A glutamine near the end of a helix lay at the heart of this site, where the heavy and light chains of an antibody Fv met their target. That target was a DUF3293 domain-containing protein from an unclassified Thioalkalivibrio, possibly just one domain of it. All structures and binding effects described here were computed, and none was measured.

Target sequence: MLLRIGQRDPRLEAAVQAQGVKQASLLTAWNPRSDPLPEPENRARQARLERELAQAGWRCWPTVHRDPAGRWADEPGCCVLGMGAAELDTWMVGFDQNAAVVIEPPGTPRLVWHPALRSAG

Starting Fv: VH: EVQLVESGGGLVQPKGSLKLSCAASGFTFSGGFMNWVRQAPGKGLEWVARILVLRDTSVTYYADSVKDRFTISRDDSQSMLYLQMNNLKTEDTAMYYCVRLGLEYWGQGTSVTVSS VL: DIQMTQSPASLSASVGETVTITCRASGNINKNLAWFQQKQGKSPQLLVYNTNKLQDGVPSRFSGSGSGTQYSLKINSLQPEDFGSYYCQHSSLKSMTFGGGTKLEIK

The predicted pose of the binder on its target:
Amino acid sequence: MLLRIGQRDPRLEAAVQAQGVKQASLLTAWNPRSDPLPEPENRARQARLERELAQAGWRCWPTVHRDPAGRWADEPGCCVLGMGAAELDTWMVGFDQNAAVVIEPPGTPRLVWHPALRSAG
Amino acid sequence: EVQLVESGGGLVQPKGSLKLSCAASGFTFSGGFMNWVRQAPGKGLEWVARILVLRDTSVTYYADSVKDRFTISRDDSQSMLYLQMNNLKTEDTAMYYCVRLGLEYWGQGTSVTVSS
Amino acid sequence: DIQMTQSPASLSASVGETVTITCRASGNINKNLAWFQQKQGKSPQLLVYNTNKLQDGVPSRFSGSGSGTQYSLKINSLQPEDFGSYYCQHSSLKSMTFGGGTKLEIK
Repeated sequence: MLLRIGQRDPRLEAAVQAQGVKQASLLTAWNPRSDPLPEPENRARQARLERELAQAGWRCWPTVHRDPAGRWADEPGCCVLGMGAAELDTWMVGFDQNAAVVIEPPGTPRLVWHPALRSAG
Repeated sequence: EVQLVESGGGLVQPKGSLKLSCAASGFTFSGGFMNWVRQAPGKGLEWVARILVLRDTSVTYYADSVKDRFTISRDDSQSMLYLQMNNLKTEDTAMYYCVRLGLEYWGQGTSVTVSS
Repeated sequence: DIQMTQSPASLSASVGETVTITCRASGNINKNLAWFQQKQGKSPQLLVYNTNKLQDGVPSRFSGSGSGTQYSLKINSLQPEDFGSYYCQHSSLKSMTFGGGTKLEIK
């Protein structure tokens, strides 16, 4: 499923609600800390993320994440059913990802920053 | 290169205590889930315990056979995983493996023998 | 509490044969099942995850399949290096379970 980051997707919201969960998260292992990597290395990182999510008991749907502004190429990702902000910190730290997205239908997706990047503001 | 190295195994009497260590390197240890898995001589694999970090709080889970006797812990600053084993029984005799969540990396194991 | 029943407990086969090992879960595990190989005196090695995804470096003669409560590992054209023990495995957030194992021996 192709998702435009930062935008509501009614199809995704309906699919998440149909699973009986209140929330889901969008995660990727692609380009840690926004540093471009060769495609084979990014594929290996994404496979590890998918494997570890399953081993931790999470159900995931494969996704593709598009930057609506066109600043970045499309990235493979996961929609993790049931995952919210409380769990996301662990996964962002483990995969060196600057940010992830929480979806709490109905509503606008919420950006969650890596713990090391949070500031008082 | 990911490496997991267990240590601290040995011979111990029933009702004794032992603390196992696992030194991790080659991956981001903070925020990762870690497991202990054991294998009695000539037997199959048995999960023992799991630890993960949610925000700044460790969350732990144990197999029923070791609950209230074993304590899993971690030191993220030193990339170390631990298993404190108390009130040991002969059925705890096994090779103990340190395993990362994705189960693609296992240590070589450390041997624990509980015998009078 | 998911229990995993693995069969057969032991199996003899010749190089070049095809073998199948099965694993039954006590409830639906939604394809969250892995297969491991353990050679004598060595740590277990991951072969297949999420039912049918091959771990990097695993030969294509290995394949996994299944859904619901029934899962299989198939090894085509057995090679000498394939003999050893095999385990299926399932995890939830709070626990992990292995099948009882299958010892694959050369005939």

Residues are numbered sequentially along each chain, without an antibody numbering scheme. The glutamine, target Q55, accepted a backbone hydrogen bond from heavy R50, formed hydrogen bonds with light Q89 and S91, and lay against heavy L101 and L103. One turn away, target R51 formed a salt bridge with heavy E104, while CDR-H2 reached a second helical patch around target A86 to T90. Each trial altered the template, meaning the best design so far, and was compared with it.

Trial 1 introduced heavy L54T in CDR-H2 and gave a better predicted binder, which became the template. Leucine had rested against target E87, whereas the smaller threonine only grazed A86 and T90. Across the interface, light S91 gained a hydrogen bond to the backbone of target Q55, and light L93 settled against target G57 and W58. The benefit may therefore have come from a shift in how the Fv sat, more than from threonine's own contacts.

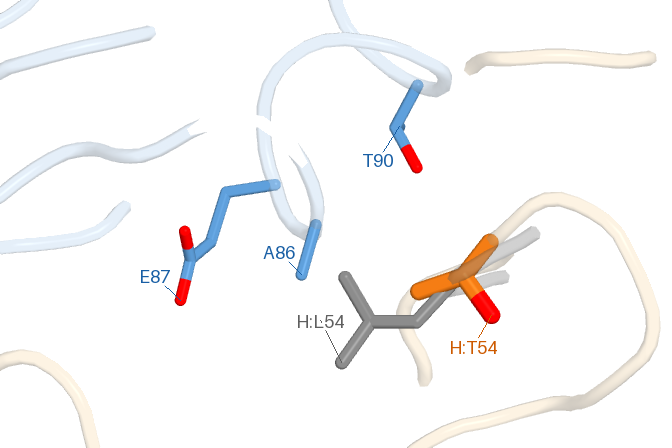
Heavy L54T beside target A86, E87 and T90, with the old side chain in gray, the new one in orange and target residues in blue. In every panel, a dashed line is a polar contact in that particular model; the discussion ignores those that don't recur across predictions.

In trial 2, light L93W in CDR-L3 made a far poorer predicted binder. Leucine had fitted against the target loop at G57 and W58, but the tryptophan variant could not be placed on the target with confidence. Its large, rigid ring may have been too much for the space. Leucine stayed.

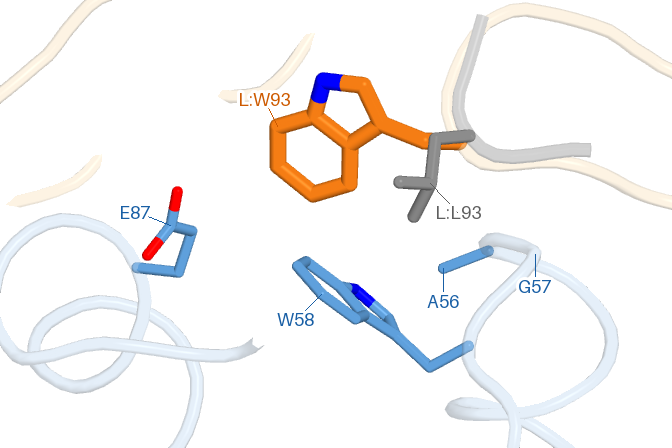
Light L93W near target A56, G57, W58 and E87, with the variant superimposed on the earlier design's pose.

Trial 3 made the swap light N30Y in CDR-L1, and the result was a better predicted binder. Both residues lay against R59, on a target strand, but an aromatic ring offers arginine a broader face and can attract its positive charge, which plausibly helped. Heavy R55 also came to rest on target P115, and the backbone of heavy G102 formed a hydrogen bond with target R51. Tyrosine joined the template.

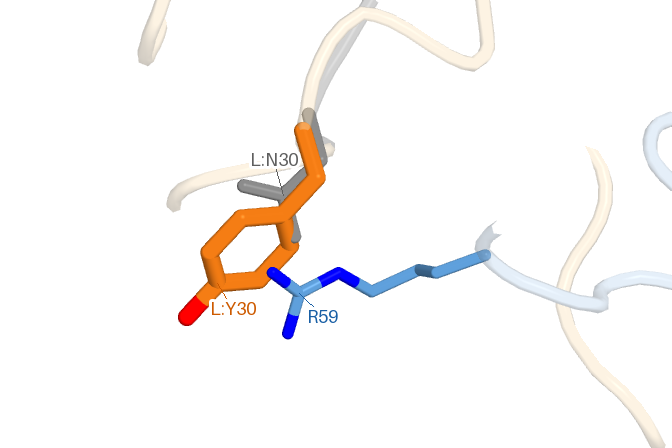
Light N30Y next to target R59.

With light L93P, trial 4 produced a poorer predicted binder and was set aside. Proline still touched target G57 and W58, and heavy Y61 gained a hydrogen bond to target E87. However, the contacts gained in trial 3 were lost, and heavy R55 moved away from the like-charged target R118. Proline restricts the backbone and lacks an amide hydrogen, so it may have reshaped CDR-L3 and disturbed the wider fit.

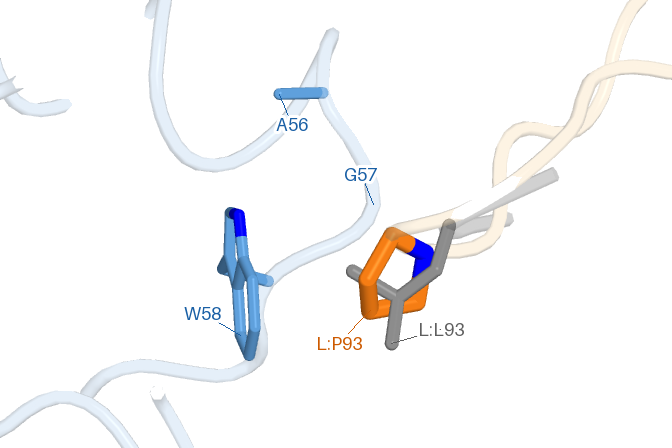
Light L93P alongside target A56, G57 and W58.

Heavy R50K, the CDR-H2 swap of trial 5, was an about equally good predicted binder. Lysine kept the charge but gave up arginine's hydrogen bond to the backbone of target Q55, only brushing Q55 and A56. Heavy R55 again drew away from target P115 and R118. The hydrogen bond seemed dispensable, though with nothing gained the template kept arginine.

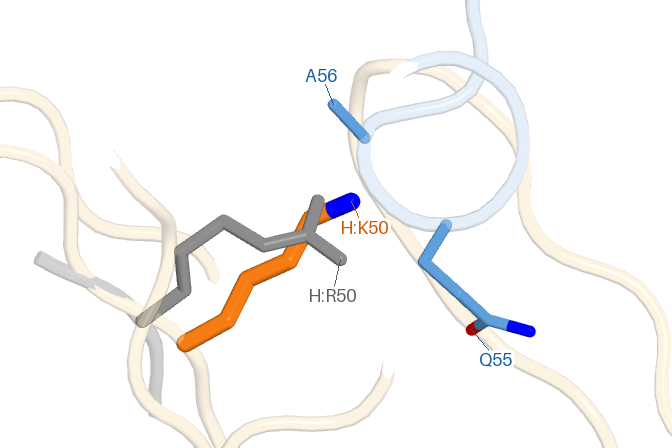
Heavy R50K near target Q55 and A56.

Trial 6 placed light Y49R in the framework and yielded a far poorer predicted binder. Tyrosine had lain against target R51, and with arginine in its place no reliable binding arrangement emerged. Exchanging an aromatic face for a positive charge beside another arginine probably turned a favorable contact into repulsion. Tyrosine was retained.

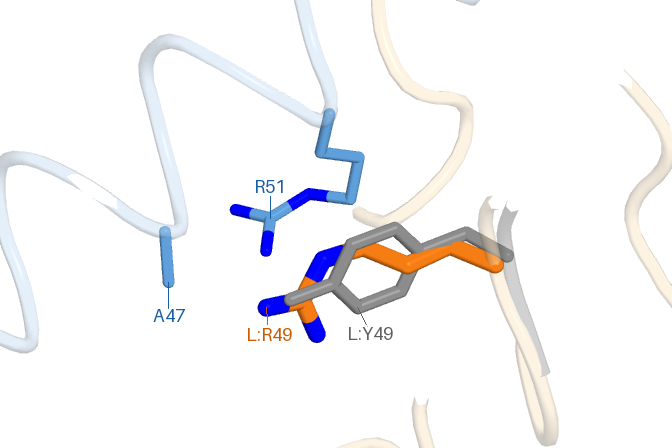
Light Y49R near target A47 and R51, with the variant overlaid on the earlier design's pose.

Trial 7 changed CDR-H2 with heavy L52N, giving a better predicted binder and a new template. Neither leucine nor asparagine touched the target consistently, and the hydrogen bond from heavy G102 to target R51 disappeared. The contacts did not explain the gain, although an effect on the loop's own shape was possible.

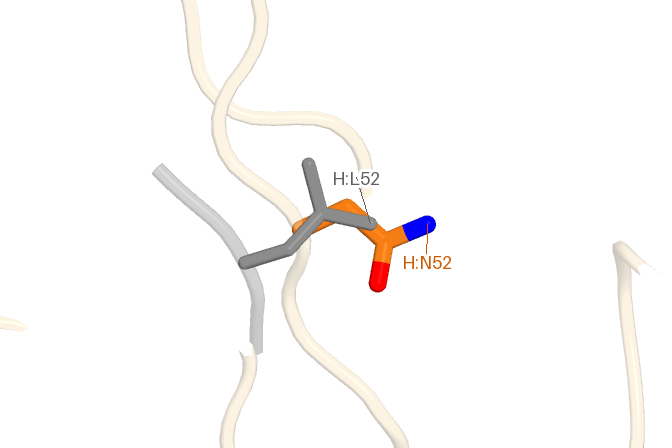
Heavy L52N, with no target residue close enough to draw.

Trial 8 applied light L93P to this new template, and the variant was a far poorer predicted binder. Where leucine had covered both target G57 and W58, proline now reached only G57. Losing the tryptophan contact may have added to the cost of a constrained backbone, and the swap was dropped.

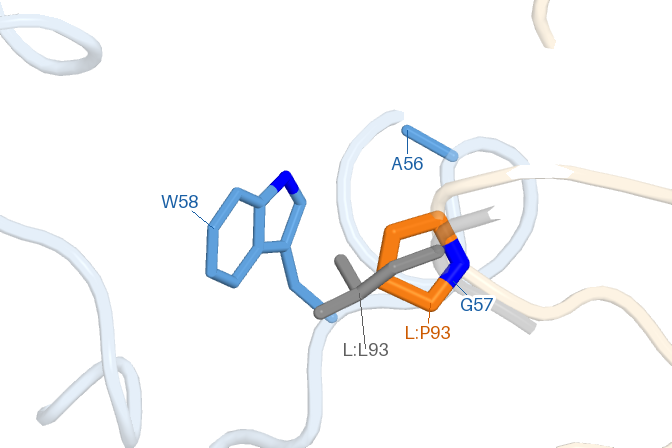
Light L93P beside target A56, G57 and W58.

After heavy T54M in trial 9, the design was neither a better nor a poorer predicted binder. Methionine, like threonine, merely skimmed target T90. That a long nonpolar side chain could stand in for a short polar one suggested a tolerant position at the rim of the interface. Threonine remained.

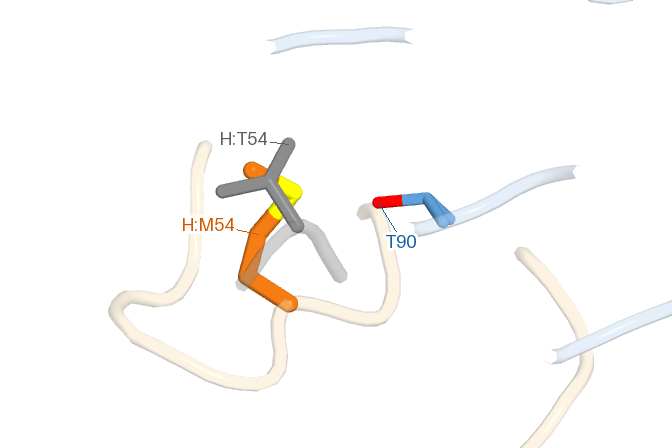
Heavy T54M near target T90, with the old binder superimposed on the new pose.

In trial 10, light L93E left the Fv a far poorer predicted binder. Glutamate made only glancing contact with target A56 and G57, in place of leucine's packing on G57 and W58. A carboxylate is costly to strip of water, and it found no charged partner here to repay that cost. The template was unchanged.

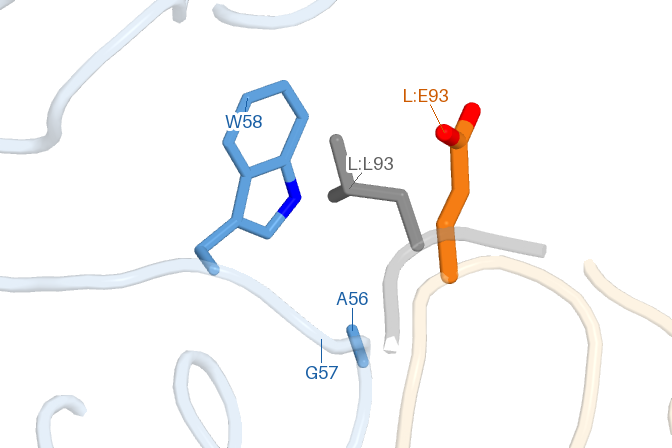
Light L93E near target A56, G57 and W58.

Light L93S followed in trial 11 and proved a poorer predicted binder, so it too was discarded. Serine scarcely reached target A56 and G57 and lost W58. Taken together, the swaps here suggested a need for a medium-sized nonpolar side chain on an ordinary backbone.

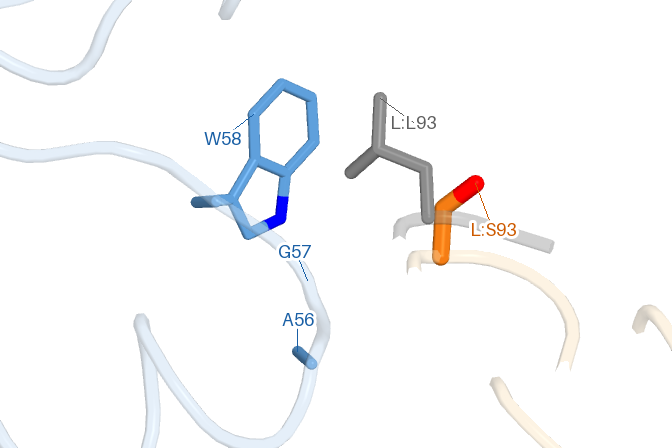
Light L93S alongside target A56, G57 and W58.

Trial 12 combined heavy T54L, heavy E104D in CDR-H3 and light N32Q in CDR-L1, and together they made a better predicted binder. The restored leucine lay against target A86 and E87, where threonine had only grazed T90. Aspartate preserved the salt bridge to target R51 and also packed against it. The longer glutamine still touched target A54 but moved its hydrogen bond from the backbone of A54 to that of W58.

Elsewhere, heavy G102 regained its bond to target R51, light N50 bonded to the backbone of target E50, and heavy R100 was no longer close to the like-charged target R48. No single swap could be credited, and leucine's return did not show that it had become preferable to threonine. All three entered the template.

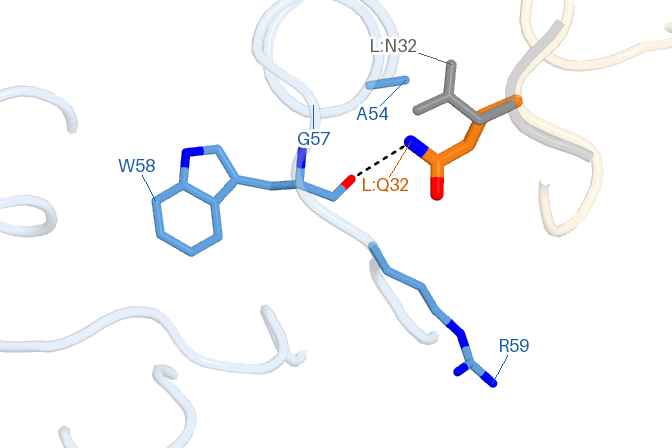
Light N32Q among target A54, G57, W58 and R59.

Trial 13 tested light Q55L in CDR-L2, which was a comparable predicted binder. Glutamine's hydrogen bond to target R51 gave way to leucine packing on the same residue, and light N50 lost its bond to target E50. Nonpolar contact may have offset the lost polar ones. Glutamine was kept.

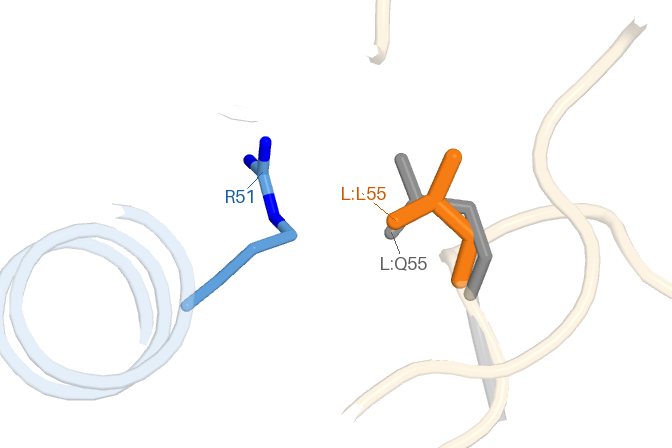
Light Q55L next to target R51.

Light T51A, also in CDR-L2, left predicted binding essentially unchanged in trial 14. Neither side chain made lasting contact with the target, so trimming threonine presumably cost the interface little. The swap was not adopted.

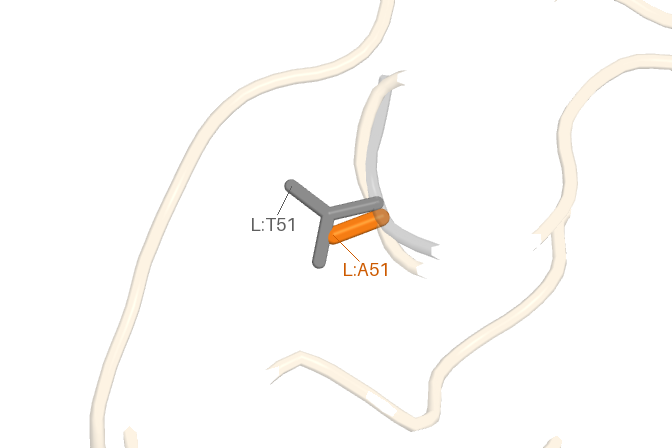
Light T51A, with no target residue near enough to show.

The best design overall came from trial 12. It was a far better predicted binder than the starting Fv, with a confidently modelled interface, and differed from it by heavy L52N and E104D and light N30Y and N32Q.

Final Fv: VH: EVQLVESGGGLVQPKGSLKLSCAASGFTFSGGFMNWVRQAPGKGLEWVARINVLRDTSVTYYADSVKDRFTISRDDSQSMLYLQMNNLKTEDTAMYYCVRLGLDYWGQGTSVTVSS VL: DIQMTQSPASLSASVGETVTITCRASGNIYKQLAWFQQKQGKSPQLLVYNTNKLQDGVPSRFSGSGSGTQYSLKINSLQPEDFGSYYCQHSSLKSMTFGGGTKLEIK

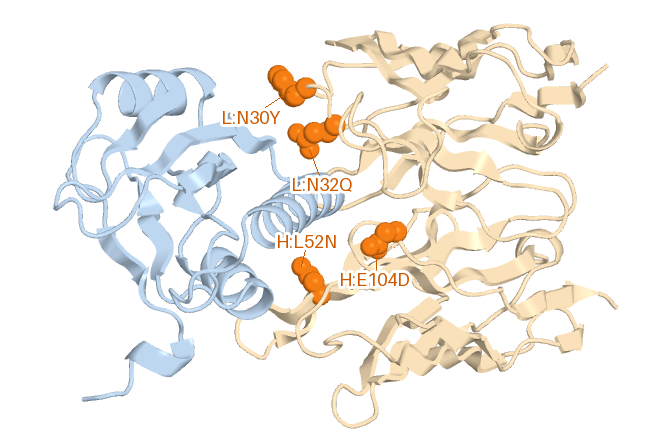
The whole final complex, with the target in pale blue, the binder in pale orange and the side chains that differ from the start as orange spheres.

For this target, the predictions favored a binder that enclosed the helix from R51 to A56 and covered the loop beyond it. Target Q55 was held by polar light Q89 and S91, with nonpolar heavy L101, L103 and F33 around it and neighboring A56, although these positions were never varied. Target R51 was best served by aromatic light Y49 and an acidic residue at heavy 104. Target G57 and W58 called for leucine at light 93, and R59 for tyrosine at light 30. Asparagine at heavy 52 was favored without an evident contact, while glutamine at light 32 had support only as part of a combination.

The models tolerated the alternatives tried at heavy 50 and 54 and at light 51 and 55. They argued against a positive charge at light 49, and against a bulky ring, a proline, an acid or a small polar side chain at light 93.